The binder covers a patch of the Rieske domain-containing protein from a Gammaproteobacteria bacterium where strands meet neighboring loops. Both parts of this surface mix hydrophobic side chains with acidic ones, and the binder is a helical miniprotein of 78 residues.

Target sequence: MTHILCKTSDIEDPGSKSFELKIKRKAQQIFVVHKEGEFFAYYNNCPHTRATLEWQEDQFLDLDKALIQCATHDALFLIDSGECIAGPCVGESLQSLPLIIDSGQIVLNL

Starting binder sequence: GPNYAAAFAKLSPGERRQALATEQQAYEKIRRRARRLLAEYRYYKRKGDVAGMDRALQDKRRANRTLRVIRLKIRLLQ

This is the structural model for those sequences.
């Protein structure tokens, strides 16, 4: 099952963007991070509280755009793995999602 | 927290320009500190110094909170 999300150029480098999709009849929120020419997708669910992560619309990175940040308790996650490295969920990770880049489009490949 | 919008509404145009310049300088200073703290974390990680890693990341989280406040002030002054 595939979902075309956006063009690679629609997400700044570095930058992030959220999407709402229907997957198996359920609304799911996800986000994509663009950094150094690579793209990473995760469910928009903080492991600590299950809350959404962004502190403003489409803003999933800390302000120096080096790490993913959860707004609720300021947990910090590595961009390329989703591993929590600081905050109440150290030892846990964001759940990653498979991406394909196809002809300049970001495609979620479930 | 403080009501920055109300405080800034009382400023003259010249006072707003000066306040904006001050906040922009503070933003850049704290942003550089946040980058150094991440570099410190990476250094301690290479050395296996868990206590150093934790201190650097806790300081980074504080710096990130300060940056959010400063960005709000800048937005209100613009």
């Amino acid at each position: 099952m595939t979902h075309i999300l956006c063009k690679t150029s629609d997400i700044e480098d570095p930058g992030s963007k959220s999407f709402e999709l229907k997957i198996k009849r359920k609304a799911q929120q996800i986000f994509v991070v663009h950094k150094e020419g690579e793209f990473f997708a995760y469910y928009n669910n903080c492991p600590h509280t299950r809350a959404t992560l962004e502190w403003q619309e489409d803003q999933f990175l800390d302000l120096d755009k080096a790490l993913i940040q959860c707004a609720t308790h300021d947990a910090l996650f590595l961009i390329d793995s989703g591993e929590c490295i600081a905050g109440p969920c150290v030892g846990e990770s964001l759940q990653s999602l498979p991406l394909i880049i196809d002809s300049g489009q970001i495609v979620l490949n479930l | 927290g403080p009501n920055y919008a109300a405080a800034f509404a009382k400023l003259s145009p010249g006072e707003r320009r000066q306040a904006l310049a001050t906040e922009q300088q503070a933003y850049e200073k704290i942003r550089r500190r946040a980058r150094r703290l991440l570099a410190e974390y990476r250094y301690y990680k290479r050395k296996g110094d868990v206590a150093g890693m934790d201190r650097a990341l806790q300081d980074k989280r504080r710096a990130n909170r300060t940056l959010r406040v400063i960005r709000l002030k800048i937005r209100l002054l613009q």

Every structure and every shift in binding described here is computed, and none has been checked by experiment. Each round makes one or more substitutions in the running best and compares the variant with it.

Round 1 makes L57I in helix 3 of the binder. The starting design cannot be placed reliably on the target, so L57 has no contacts to describe. Predicted binding is improved, and L57I is carried forward. I57 rests against target strand residues I85 and A86. Isoleucine branches closer to the backbone than leucine does, and that shape may fit this small hydrophobic surface better.

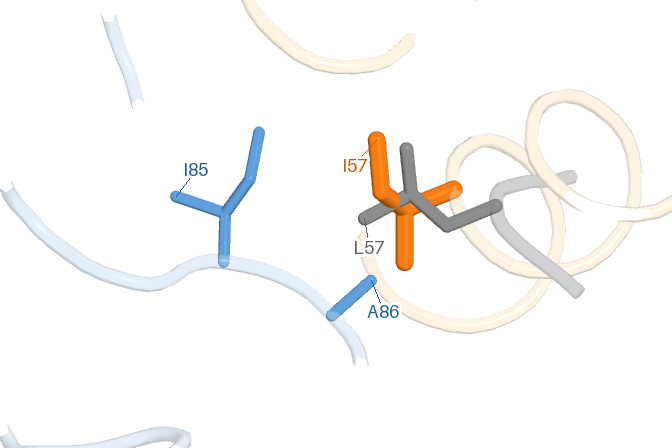
L57I beside target I85 and A86, with the old side chain in gray, the new one in orange and target residues in blue. In every panel, a dashed line is a polar contact in that particular model; a bond that most other predictions lack is treated as absent in the text.

Round 2 tests K45R in helix 2, where the lysine only grazes target L78 and E83. The variant is predicted to bind far better and becomes the running best. R45 forms a salt bridge with target E83. Since the charge is the same, the gain probably comes from arginine's longer reach and its flat guanidinium group, which pairs well with a carboxylate.

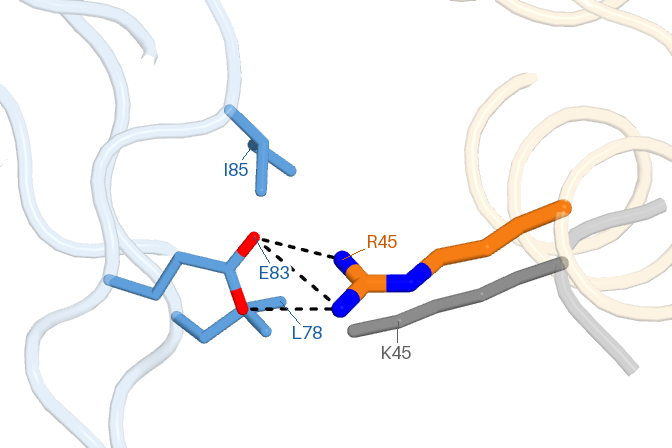
K45R with target L78, E83 and I85.

Round 3 combines R45I/N64K. Binder R45 holds the salt bridge to E83, while N64 in helix 3 lies against target D62 and hydrogen-bonds to it. The pair is computed to be strongly unfavorable and is dropped. The variant has no dependable position on the target. Isoleucine cannot form a salt bridge, and lysine may be too long to replace the asparagine, but the effects cannot be separated here.

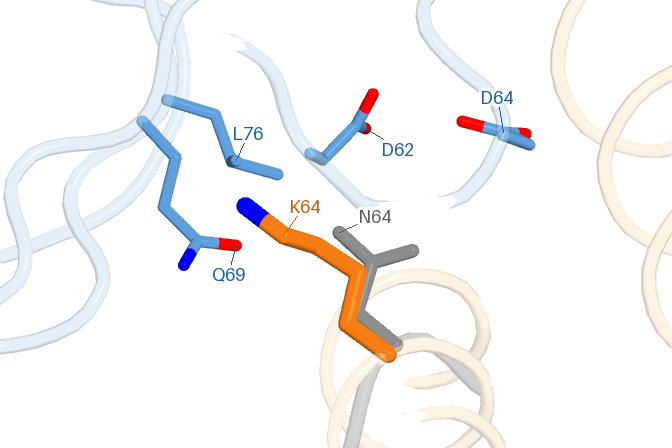
N64K, with the variant overlaid on the earlier design's pose, near target D62, D64, Q69 and L76.

In round 4, N64R alone replaces the asparagine that bonds to target D62. Predicted binding is greatly reduced, so N64 stays. Again no reliable complex emerges, this time with R45 intact. A positive charge might seem suited to such acidic surroundings, yet both variants with a long basic residue here fare badly. The position probably needs a short polar group that fits closely against D62.

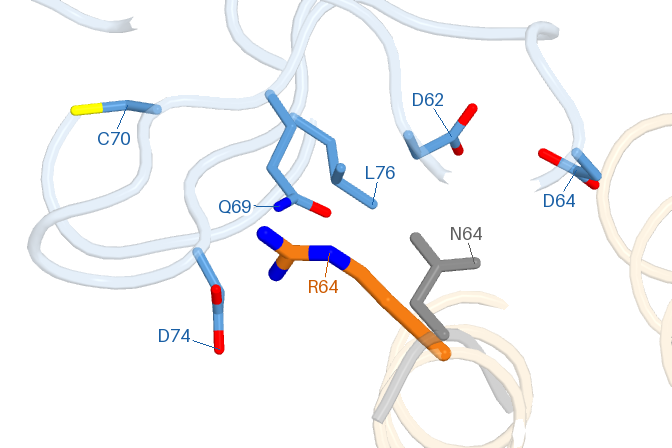
N64R, overlaid on the earlier design's pose, among target D62, D64, Q69, C70, D74 and L76.

Round 5 introduces L67E in helix 3, where the leucine sits against target loop residue L63. This variant is predicted to bind much worse and is set aside. Its placement on the target is uncertain. Glutamate likely costs a hydrophobic contact while bringing negative charge toward a loop that already carries D62 and D64.

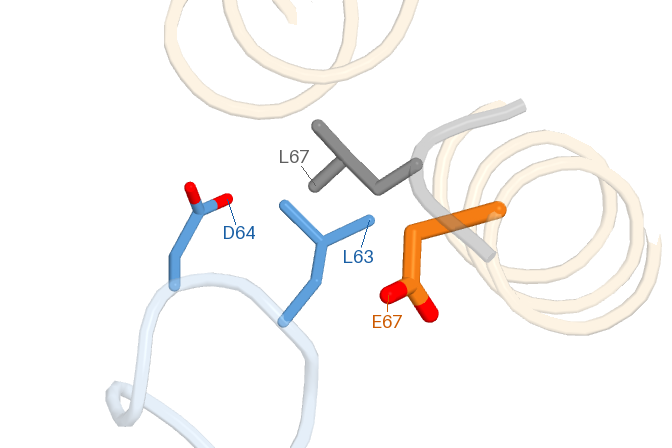
L67E with target L63 and D64.

Round 6 tries I57V, shortening the side chain that meets target I85 and A86. Predicted binding is essentially unchanged, and the running best keeps I57. Valine touches the same target residues. It shares isoleucine's branching near the backbone, which suggests that this shape matters more than the extra carbon.

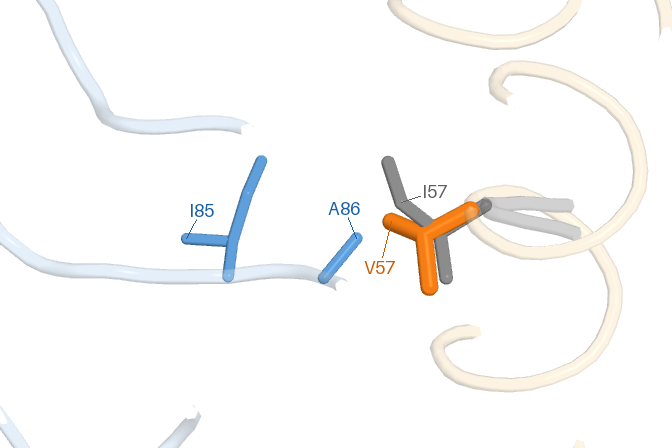
I57V next to target I85 and A86.

Round 7 changes two helix 3 arginines with R61V/R71F. R61 hydrogen-bonds to the backbone of target H73 and D74 and lies against L76 and A86, while R71 contacts target W55 and L63. The combination is computed to be favorable, and both substitutions are carried forward. V61 only brushes L76 and A86, and F71 sits on L63. A phenyl ring may suit that hydrophobic loop residue better than arginine does, but neither substitution can be credited alone. The contacts do not explain why losing the R61 hydrogen bonds is tolerated.

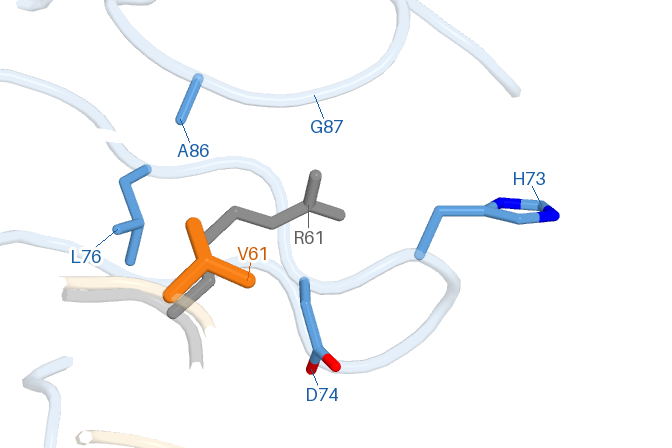
R61V with target H73, D74, L76, A86 and G87.

Round 8 makes D54Q at a helix 3 position that has no lasting contact with the target. The variant is predicted to bind about as well as the running best, which keeps D54. Q54 also stays clear of the target. Removing a negative charge could help against an acidic surface, but this one is probably too distant to matter.

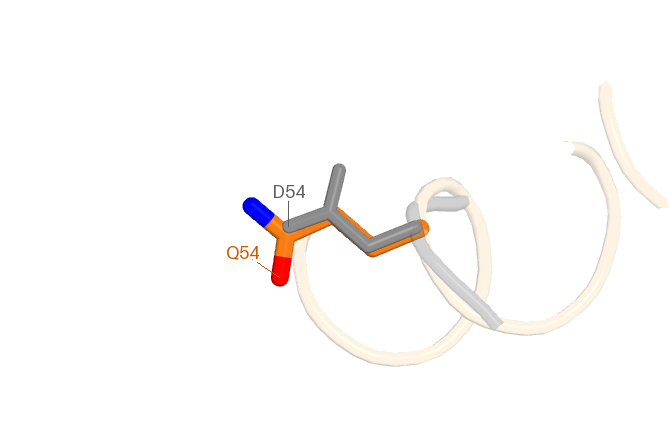
D54Q, with no target residue near enough to be drawn.

Round 9 pairs Y27R/L67V around target L63, which binder Y27 in helix 2 touches lightly and L67 contacts directly. Predicted binding is sharply reduced, and neither substitution is kept. V67 still meets L63, whereas R27 finds no stable partner. Elsewhere, binder N64 loses its hydrogen bond and packing with D62, and I57 loses A86. Binder R42 gains a salt bridge to target D80, and K60 gains contact with target L67. Less hydrophobic bulk around L63 may let the binder shift, though either substitution or both could be responsible.

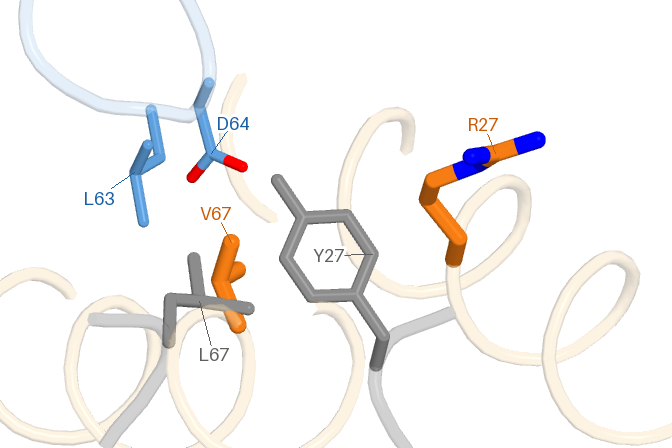
Y27R/L67V with target L63 and D64.

Round 10 puts A34H into helix 2, where the alanine makes slight contact with target D64. The substitution is computed to be highly unfavorable, and A34 remains. No well-defined binding position is found. The likely cause is crowding, with an imidazole ring forced into a space where the helix passes close to the target loop.

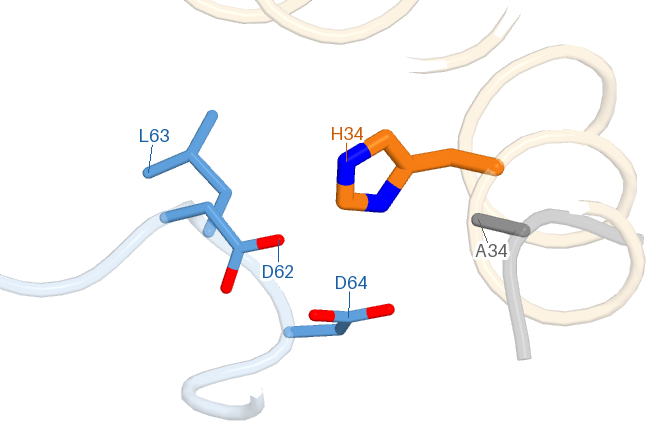
A34H near target D62, L63 and D64.

Round 11 reverses a charge with R32E, at a helix 2 residue that does not steadily touch the target. Predicted binding stays about level, so R32 is retained. E32 makes no lasting contact either, and although binder I57 loses its contact with A86, there is no evident cost. Position 32 probably points away from the target's acidic groups.

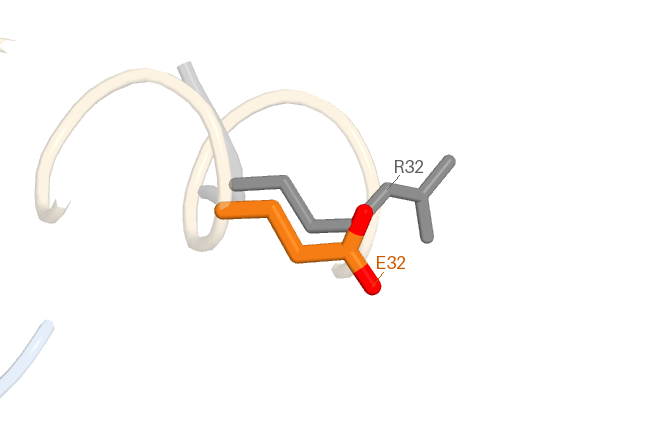
R32E, with no target residue within drawing distance.

Round 12 reverses another helix 2 charge with R42D, where the arginine just reaches target L78. The variant is predicted to bind worse and is not kept. D42 has no persistent target contact. The lost contact is slight, so electrostatics may contribute: this side of the target carries D80 and E83, which would favor a nearby arginine over an aspartate.

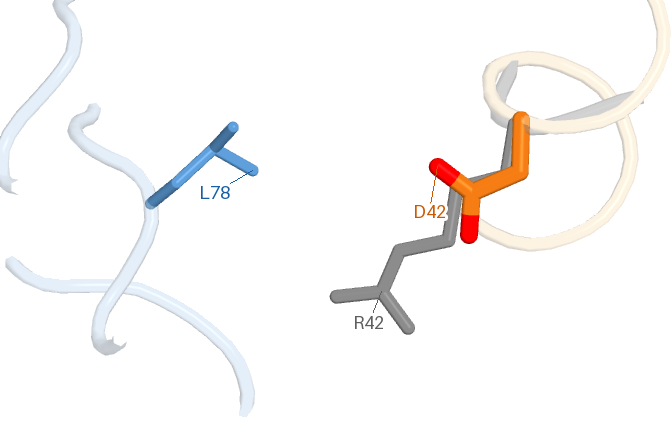
R42D beside target L78.

Round 13 tests R68K in helix 3. The arginine lies along target L63, hydrogen-bonds to Q69 and forms a salt bridge with D74. The substitution is computed to be roughly neutral, and R68 stays. Lysine preserves the L63 contact and the salt bridge but lacks the bond to Q69. A long aliphatic stem with a positive tip therefore seems to supply most of what this position contributes.

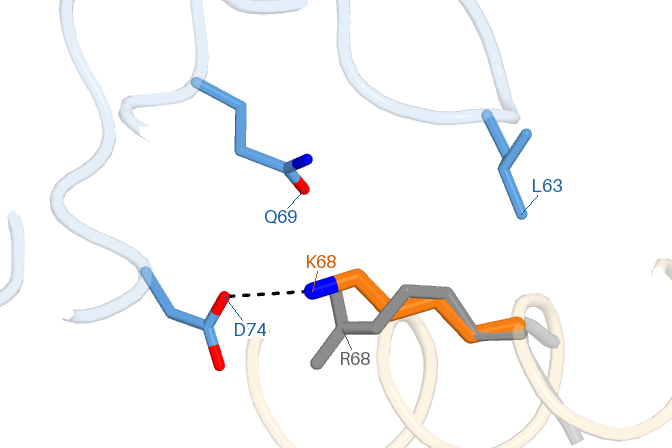
R68K with target L63, Q69 and D74.

Round 14 makes Y41L/R75Y. Binder Y41 in helix 2 rests on target I85, and R75 in helix 3 grazes target Q56. Predicted binding is reduced by a wide margin, and the pair is discarded. L41 scarcely reaches I85, and Y75 holds no steady contact. Binder R65 also loses a salt bridge to D74, while K60 comes against target L67. Losing the broad aromatic cover over I85 is a plausible cause, but a contribution from R75Y cannot be excluded.

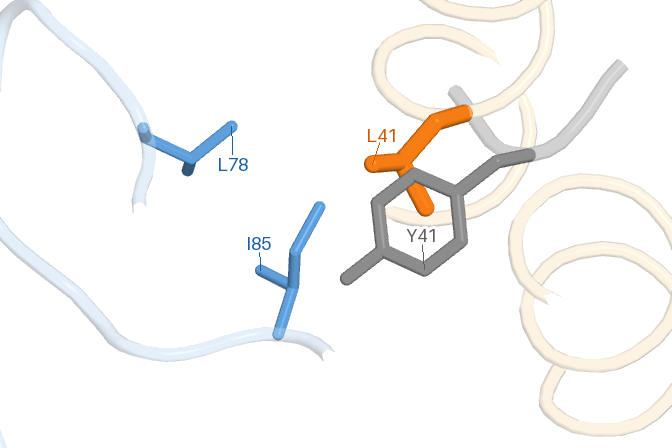
Y41L with target L78 and I85.

Round 15 tries Y27F, removing the hydroxyl from the tyrosine that lightly touches target L63. The variant is predicted to bind better and becomes the running best. F27 now makes full contact with L63, while binder I57 gives up A86. Without a polar hydroxyl that needs water or a hydrogen-bond partner, the ring can presumably settle more closely against the leucine.

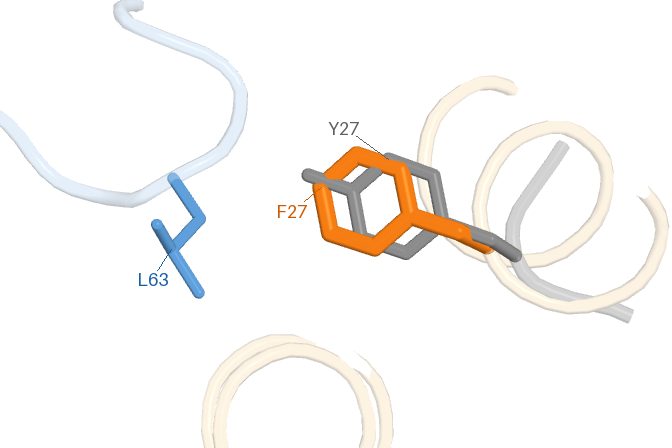
Y27F beside target L63.

Round 16 makes F27P, replacing the ring that rests on target L63. The change is computed to be very unfavorable, so F27 is kept. P27 has no stable contact with the target. Besides removing the aromatic surface, proline lacks a backbone amide hydrogen and may distort helix 2.

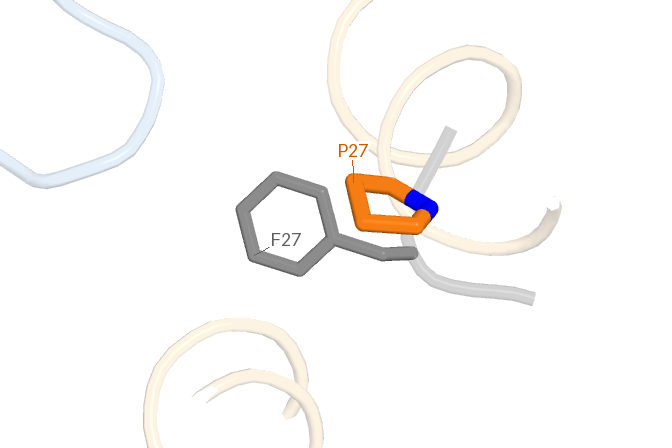
F27P, with the earlier binder overlaid on the new pose and no target residue close enough to be drawn.

The best design overall carries Y27F/K45R/L57I/R61V/R71F. It is predicted to bind far better than the start, and its interface is modelled with confidence.

Its sequence is: GPNYAAAFAKLSPGERRQALATEQQAFEKIRRRARRLLAEYRYYRRKGDVAGMDRAIQDKVRANRTLRVIFLKIRLLQ

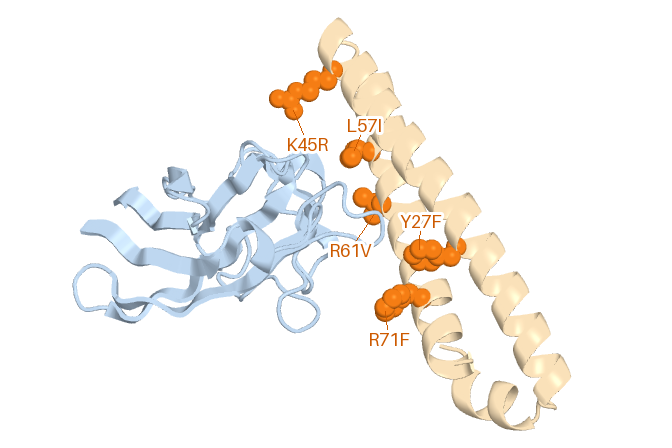
The whole final complex, with the target in pale blue, the binder in pale orange and the side chains that differ from the start as orange spheres.

The predictions favor a binder that covers two hydrophobic areas of this target and pairs with the acidic residues beside them. On the loop side, target L63 is surrounded by binder F27, L67, R68 and F71, with F71 also reaching W55. Phenylalanine is preferred to tyrosine at 27, and leucine fares best at 67. F71 and V61 are supported only as a pair. On the strand side, target I85 is covered by binder Y41 and by position 57, where isoleucine and valine serve about equally. Binder L38 adds a hydrophobic contact with target L67.

Among the polar positions, the predictions favor arginine at 45 to reach target E83, arginine or lysine at 68 for D74, and a compact asparagine at 64 to bond with D62. In the final model, binder K60 forms salt bridges with target D62 and D64, and R31 and R35 lie against D64, with R35 also bonding to its backbone. Like L38, these three are not varied, so their roles rest on the modelled structure alone.

Binder positions 32 and 54, away from the interface, tolerate the charge changes tried. What the predictions disfavor is a long basic residue at 64, an acidic one at 42 or 67, a bulky replacement for A34, and proline at 27. The paired substitutions also suggest, less firmly, that the hydrophobic cover over target L63 and I85 should not be thinned.